# Reading a minibinder interface, mutation by mutation

The target is the UPF0310 protein HMPREF0556_10801 from Listeria grayi: MMTKYWVGVASKNHVELGVDGGFSQLCHGKHAPLVRMKPGDFIFYYAPKVSLEGKESYQRIIALGKIVSEKPYQVSMGEDFHPYRKDVSFYHPEREVPLSELNQLAEWIEVRPRLRYGHFEISKSLFQAIGMLMFPSKKEK

The starting design is a helical minibinder of 67 residues: VNISTAIFQLIMKVQQLEEDPDEEGIDKAERIVEDILKDASDELSEEQKKELQKLLKEIRELKKKAQ

Backbone model:
């Protein structure tokens, strides 16, 4: 079974709720993006803004997680909002990766237009490149 | 040391070794995982322990193939 690597788009505050709660919620609570991700897949979160309602820019990848559950489940977040979620084991990053550093990666430039879709697959090599920026090695010469 | 950084670096090292096995690299990765499980066990969550044990199993499978 081939591991897949993903990017999800959510405001910083929404990503932080998911990190604290150990879950992924995508594309305004939709079911389909979660179904595509399987246990063992990895997801980076890109946060364009600090909050959904505000205008404060953030523009960085701020989280990495591994999908740990098979089936999406539904929660209630108010009378009319019942988003789908999947359980995720989040890593504790050394640093966030700003867009200026991401833009140095040729493979990022190729997929950057897909940010407007809110969830998309990336290559293993791009996963590794972003991961090295988020978790830099201290053993270099 | 950040435990998440150590685990992520091991994930990437195992991915590299799967493509281009190297006996010294495999042995080093095995020792690193064993040392974390032995020396830092009190700092590991249950999920981190499970992940490290899975990585160790994968490294040992690579070791068998390299021999």
């Amino acid at each position: 079974m081939m591991t897949k690597y993903w990017v999800g788009v959510a405001s910083k505050n929404h990503v932080e709720l998911g990190v604290d709660g150990g879950f992924s919620q995508l594309c305004h609570g939709k079911h389909a993006p979660l179904v595509r991700m399987k246990p063992g897949d990895f997801i980076f979160y890109y946060a364009p803004k600090v909050s959904l309602e505000g205008k404060e820019s953030y523009q960085r990848i701020i989280a990495l997680g591994k999908i740990v559950s098979e089936k999406p489940y539904q929660v209630s977040m108010g009378e009319d909002f019942h988003p789908y979620r999947k359980d995720v084991s989040f890593y504790h990053p050394e640093r966030e990766v700003p867009l200026s550093e991401l833009n140095q990666l040729a493979e990022w430039i190729e997929v950057r237009p897909r940010l407007r879709y809110g969830h998309f697959e990336i290559s293993k090599s791009l996963f590794q490149a972003i991961g090295m920026l988020m978790f830099p090695s201290k053993k270099e010469k | 040391v950040n435990i998440s950084t150590a685990i992520f670096q091991l994930i990437m090292k195992v991915q590299q070794l799967e493509e281009d096995p190297d006996e010294e690299g495999i042995d080093k990765a095995e020792r690193i995982v064993e040392d974390i499980l032995k020396d830092a066990s009190d700092e590991l969550s249950e999920e981190q322990k499970k992940e490290l044990q899975k990585l160790l199993k994968e490294i040992r499978e690579l070791k068998k193939k390299a021999q």

The target site combines strand residues (Tyr5, Phe42, Leu64, Lys66), a helix (Lys124, Phe127, Gln128, Gly131, Met132) and loops (Tyr91, His92, Glu94, Phe135). The binder meets it mainly through helix 1, with Glu51 reaching in from helix 3. All structures and binding outcomes here are predictions, with no measured affinities behind them.

Each variant mutates the binder and is compared with the working design, the best one so far.

## 1. Gln15

What happens when glutamine 15, in helix 1, is changed to serine?

The variant is predicted to bind much more weakly. Gln15 hydrogen-bonds to the target's Tyr5 and Gln128 and rests against Lys124. Serine keeps only the Gln128 bond, probably because it is too short to reach the others.

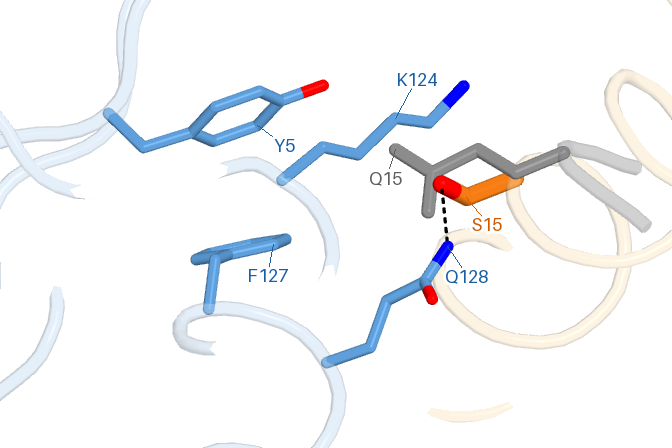
Glutamine 15 (gray) to serine (orange), with the target's Tyr5, Lys124 and Gln128 in blue. Throughout, dashed lines are the polar contacts of just the one model drawn; the discussion ignores those that don't recur across predictions.

## 2. Ser4

How does serine 4 to threonine, early in helix 1, fare?

It is predicted to be severely damaging. Ser4 touches the target's Tyr91 and His92 and hydrogen-bonds to the His92 backbone. Threonine retains only Tyr91, suggesting that its extra methyl group interferes with the approach to this loop.

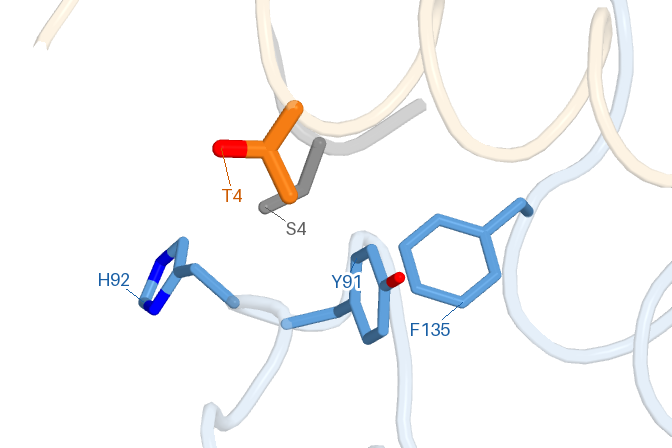
Serine 4 to threonine, beside the target's Tyr91 and His92.

## 3. Arg31

What follows from arginine 31 to lysine, in helix 2?

The mutation is predicted to be tolerated, with essentially no change. Neither side chain makes lasting contact with the target, and the positive charge is preserved. Arg31 stays.

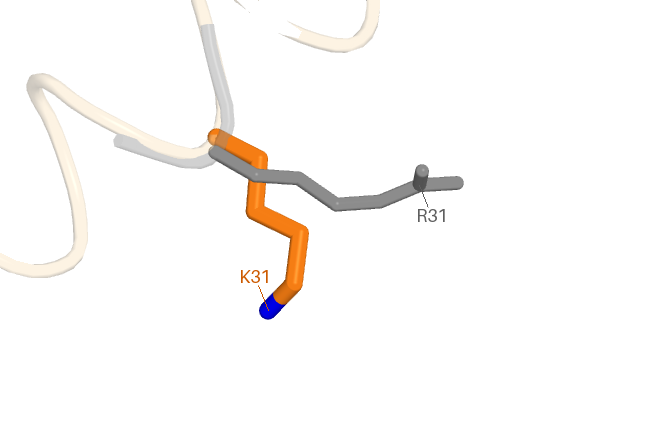
Arginine 31 to lysine, with no target residue near enough to show.

## 4. Phe8

What is the effect of phenylalanine 8 to methionine, in helix 1?

This variant is predicted to bind more tightly and becomes the working design. Phe8 lies against the target's Leu64, Phe127, Gly131 and Phe135. Methionine keeps Leu64 and Phe135 and trades the others for Tyr91, while the binder's Met12 gains Gly131. A flexible chain may fit this nonpolar patch more easily than a rigid ring.

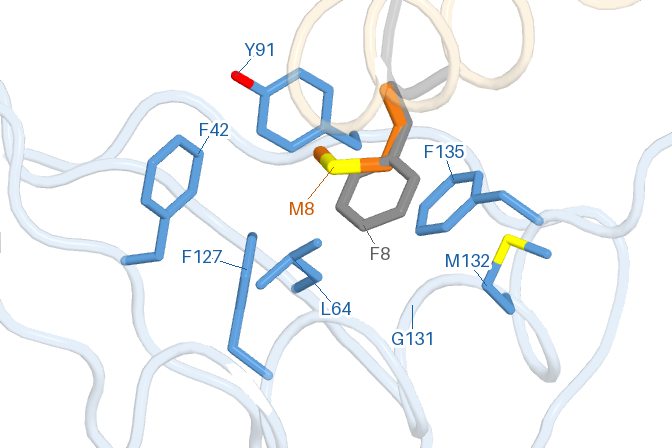
Phenylalanine 8 to methionine, among the target's Leu64, Tyr91, Phe127, Gly131 and Phe135.

## 5. Glu47

How does binding respond to glutamate 47 to glutamine, in helix 3?

Predicted binding is about the same, so Glu47 remains. Both side chains rest on the target's Ser89, a contact that appears not to need a charge.

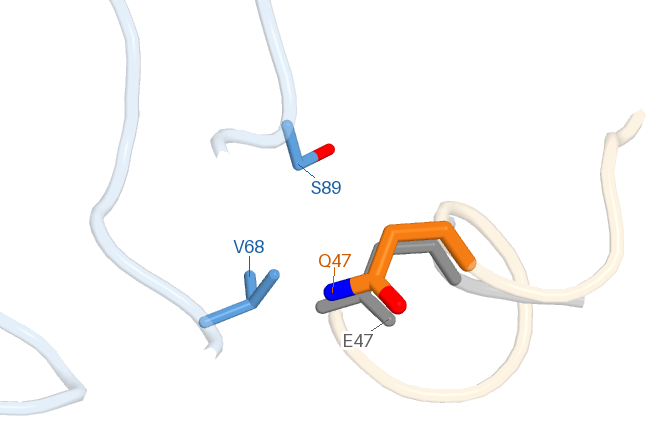
Glutamate 47 to glutamine, near the target's Val68 and Ser89.

## 6. Thr5, Ile11 and Glu51

What if threonine 5 to glutamate, isoleucine 11 to serine and glutamate 51 to histidine are combined?

The set is predicted to be highly damaging, and no reliable binding arrangement emerges. Previously, Thr5 hydrogen-bonds to the target's Glu94, Ile11 touches Phe42, and Glu51 forms a salt bridge with Lys66. Repulsion from Glu94, lost nonpolar contact and a lost charge pair could all contribute.

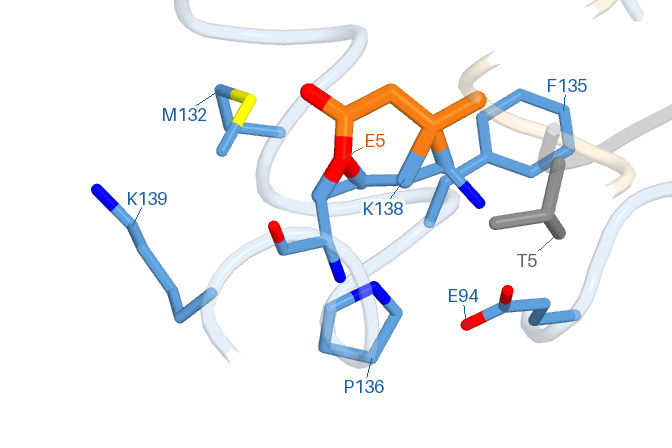
Threonine 5 to glutamate, near the target's Glu94 and Phe135.

## 7. Gln16

What does glutamine 16 to lysine do in helix 1?

It is predicted to be tolerated, without a gain, and is not kept. Gln16 has no persistent target partner, and lysine only grazes the target's Gln128.

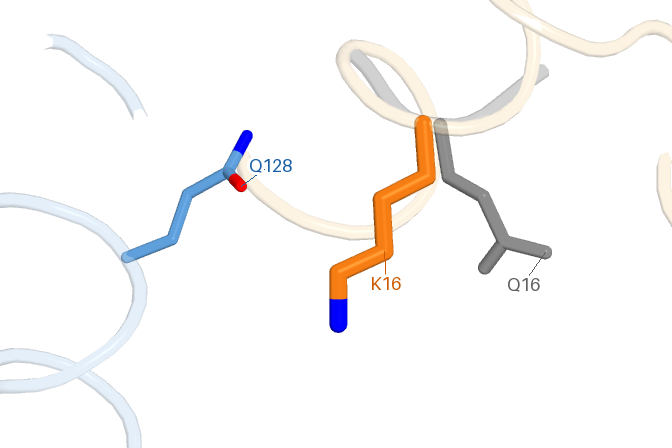
Glutamine 16 to lysine, beside the target's Gln128.

## 8. Thr5, Gln15 and Glu51

How do threonine 5 to valine, glutamine 15 to leucine and glutamate 51 to tyrosine fare together?

Far weaker binding is predicted, with the binder's placement uncertain. Valine and leucine cannot supply the side-chain hydrogen bonds to the target's Glu94, Tyr5 and Gln128, and tyrosine lacks the charge that pairs with Lys66. Their separate effects are unknown.

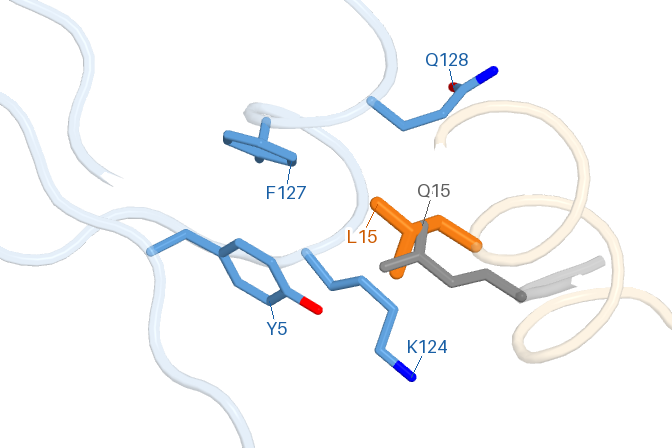
Glutamine 15 to leucine, near the target's Tyr5, Lys124 and Gln128.

## 9. Thr5, Met8 and Gln15

What comes of threonine 5 to valine, methionine 8 to isoleucine and glutamine 15 to histidine?

The combination is predicted to be very damaging and yields no dependable complex. Valine removes the hydroxyl that bonds to the target's Glu94. Branched isoleucine may fit poorly among Leu64, Tyr91 and Phe135, and histidine may not reproduce glutamine's hydrogen bonds.

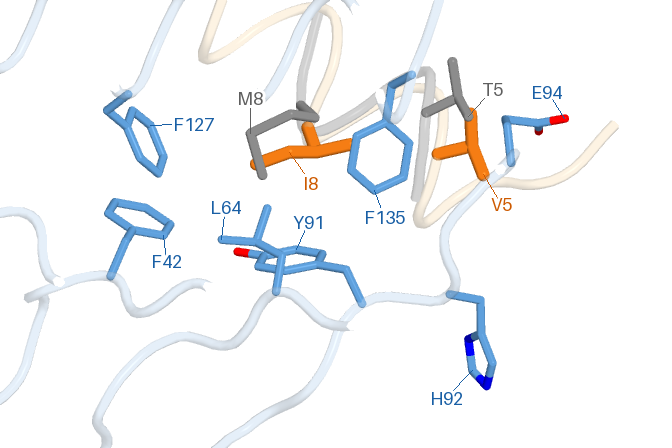
Methionine 8 to isoleucine and threonine 5 to valine, near the target's Leu64, Tyr91, Glu94 and Phe135.

## 10. Thr5

What happens with threonine 5 to alanine alone?

The variant is predicted to bind more weakly. Alanine still touches the target's Glu94 and Phe135 but cannot hydrogen-bond to the Glu94 side chain. The binder's Asn2 also loses Glu94, and its Met12 loses Gln128. New contacts elsewhere apparently do not compensate.

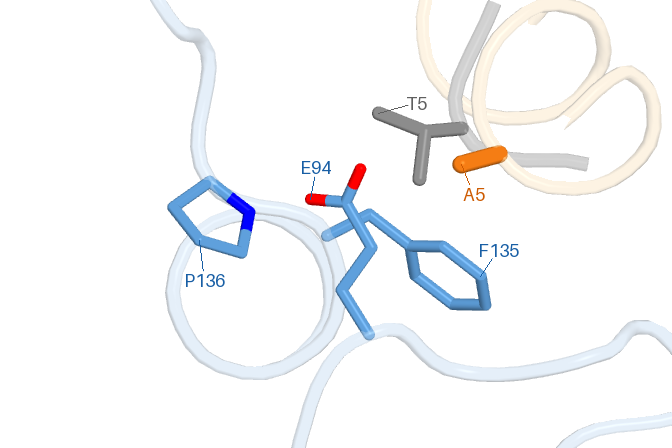
Threonine 5 to alanine, beside the target's Glu94 and Phe135.

## 11. Thr5, Gln9 and Glu51

What is the result of changing threonine 5, glutamine 9 and glutamate 51 all to tyrosine?

A large loss of binding is predicted, and the binder finds no convincing position. Beforehand, Thr5 bonds to the target's Glu94, Gln9 to the Phe135 backbone, and Glu51 to Lys66 and Tyr91. The bulky rings may crowd these polar contacts, though none can be singled out.

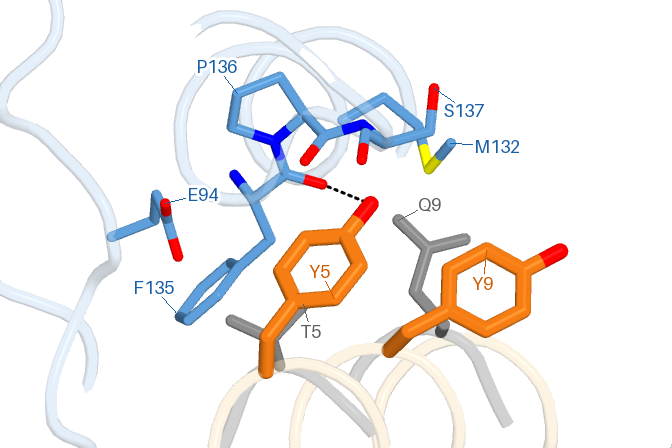
Threonine 5 and glutamine 9 to tyrosine, near the target's Glu94, Phe135 and Ser137.

## 12. Ile11, Glu19 and Glu47

How does the design respond to isoleucine 11 to tryptophan, glutamate 19 to asparagine and glutamate 47 to alanine?

Together they are predicted to be strongly damaging, leaving the complex unresolved. Tryptophan may be too large where Ile11 meets the target's Phe42. Asparagine gives up the charge that pairs with Lys124, and alanine shortens the side chain touching Ser89.

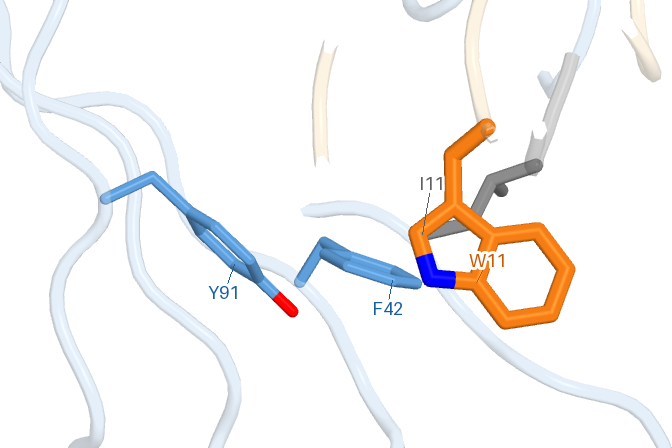
Isoleucine 11 to tryptophan, beside the target's Phe42 and Tyr91.

## 13. Glu51

What does glutamate 51 to threonine do on its own?

It is predicted to be damaging. The binder adopts a different pose, replacing the salt bridge to the target's Lys66 and the hydrogen bond to Tyr91 with a bond to the His92 backbone. Because the whole binder moves, the loss is hard to assign to one contact.

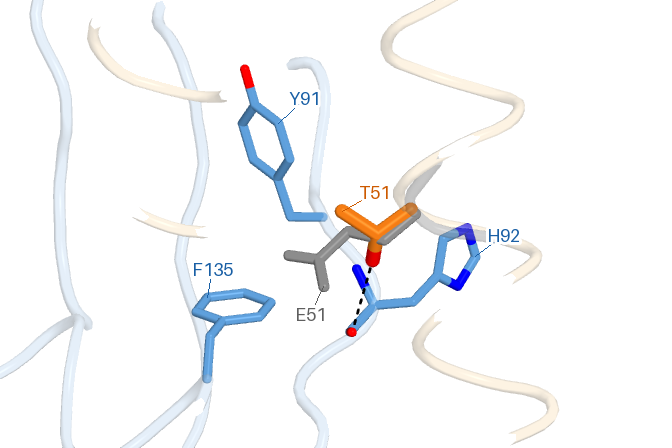
Glutamate 51 to threonine, with the old binder overlaid on the new pose near the target's Tyr91 and His92.

## 14. Thr5, Gln9 and Ile11

What follows from threonine 5 to histidine, glutamine 9 to threonine and isoleucine 11 to arginine?

Predicted binding falls sharply, and no trustworthy pose remains. Arginine brings a charge to the nonpolar contact with the target's Phe42, while the other mutations may disturb the hydrogen bonds to Glu94 and the Phe135 backbone.

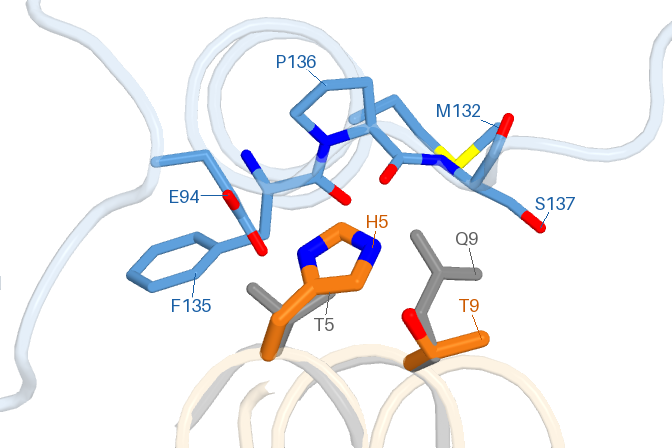
Threonine 5 to histidine and glutamine 9 to threonine, overlaid on the earlier pose near the target's Glu94, Phe135 and Ser137.

## 15. Asn2, Gln9 and Glu51

What happens when asparagine 2 to proline, glutamine 9 to lysine and glutamate 51 to aspartate come together?

The set is predicted to be advantageous, and all three enter the working design. The pose shifts. Pro2, in the opening loop, touches the target's Ser137 instead of His92 and Glu94. Lys9 gives up Phe135 and Ser137 and has no steady partner.

Asp51 loses the Lys66 salt bridge and Tyr91 hydrogen bond, but still touches Tyr91 and bonds to both the backbone and side chain of His92. Elsewhere, the binder's Ile11 gains Tyr91 and its Thr5 loses the Glu94 bond. The shorter acid may suit the new pose, but no mutation can be credited alone.

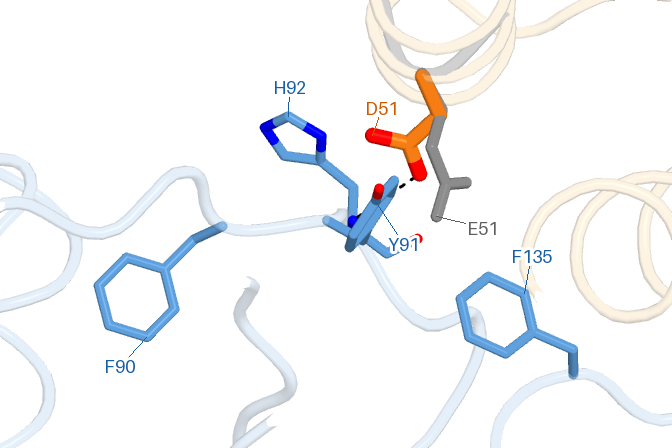
Glutamate 51 to aspartate, with the old binder overlaid on the new pose near the target's Tyr91 and His92.

## 16. Pro2, Glu18 and Leu55

How do proline 2 to methionine, glutamate 18 to lysine and leucine 55 to phenylalanine fare together?

This variant is predicted to bind far more weakly, and its pose shifts. Glu18 forms a salt bridge with the target's Lys66, so lysine puts like charges close together, a plausible contributor. Met2 also loses Ser137, while Phe55 preserves the contact with Tyr91.

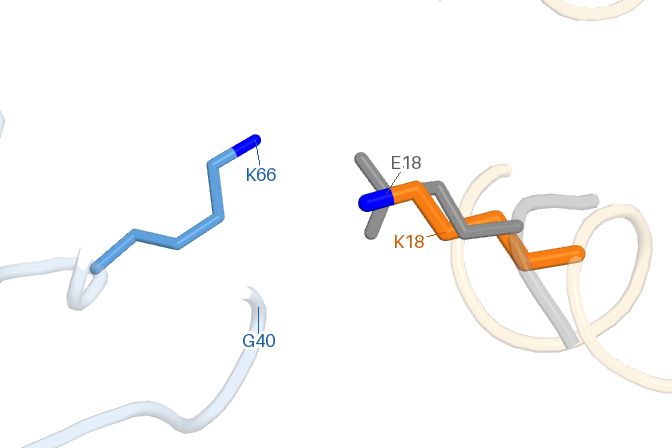
Glutamate 18 to lysine, near the target's Gly40 and Lys66.

## 17. Pro2, Ile11 and Gln15

What is the effect of proline 2 to aspartate, isoleucine 11 to methionine and glutamine 15 to glutamate?

Heavy damage is predicted, with no credible docking. In the working design, Pro2 touches the target's Ser137, Ile11 nestles among Phe42, Tyr91 and Phe135, and Gln15 hydrogen-bonds to Thr3 and Tyr5. Glutamate swaps a hydrogen-bond donor for a charge, which may matter, but the other mutations cloud the cause.

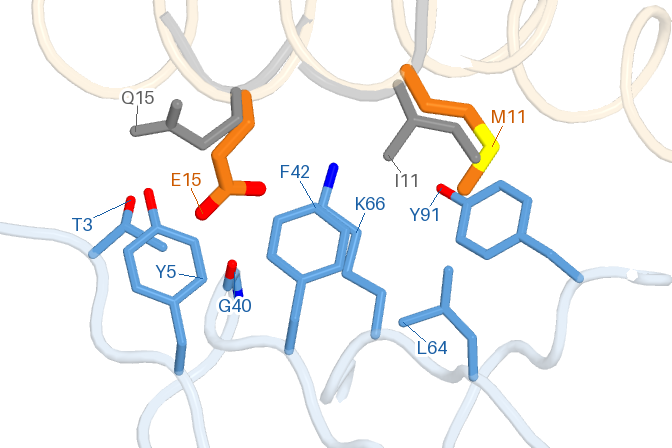
Glutamine 15 to glutamate and isoleucine 11 to methionine, overlaid on the earlier pose near the target's Thr3, Tyr5, Phe42 and Tyr91.

## 18. Gln15

What comes of glutamine 15 to methionine?

Weaker binding is predicted. Methionine lies against the target's Thr3, Tyr5 and Phe42 but loses the hydrogen bonds to Thr3 and Tyr5. Together with the serine result, this suggests that the position needs both reach and a polar tip.

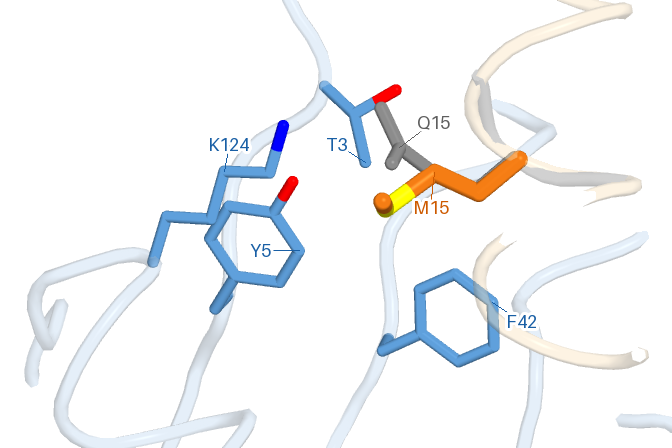
Glutamine 15 to methionine, beside the target's Thr3, Tyr5 and Phe42.

## What this target wants

Variant 15 is the best overall and is predicted to bind more tightly than the start. It carries Pro2, Met8, Lys9 and Asp51: VPISTAIMKLIMKVQQLEEDPDEEGIDKAERIVEDILKDASDELSEEQKKDLQKLLKEIRELKKKAQ

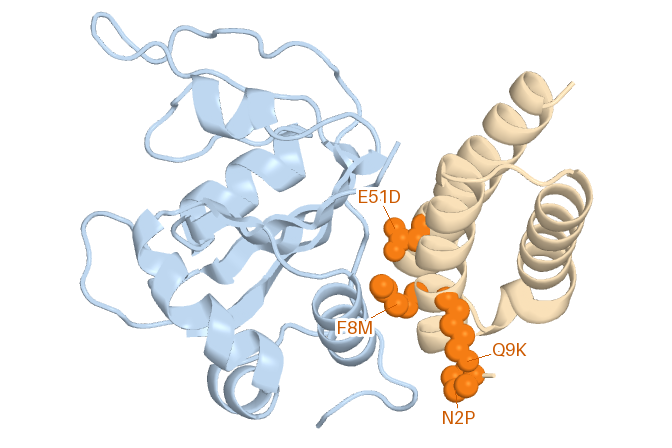
The final complex, with the target in pale blue, the binder in pale orange and side chains that differ from the start as orange spheres.

The predictions favor a nonpolar face on helix 1. The binder's Met8, Ile11 and Met12 cover the target's Phe42, Tyr91, Phe127, Met132 and Phe135, with flexible methionine preferred to phenylalanine at position 8. Polar residues flank them: a small serine at position 4, and a glutamine at 15 that reaches the target's Thr3 and Tyr5.

In the final pose, the binder's Glu18 and Glu58 pair with the target's Lys66, while its Asp51 bonds to His92 and its Leu55 touches Tyr91. Pro2, Lys9 and Asp51 are supported only as a set.

The predictions argue against threonine at binder position 4, serine or methionine at 15 and, in the earlier pose, alanine at 5 or threonine at 51. With less certainty, they also discourage a positive charge facing the target's Lys66 and replacing the binder's Ile11.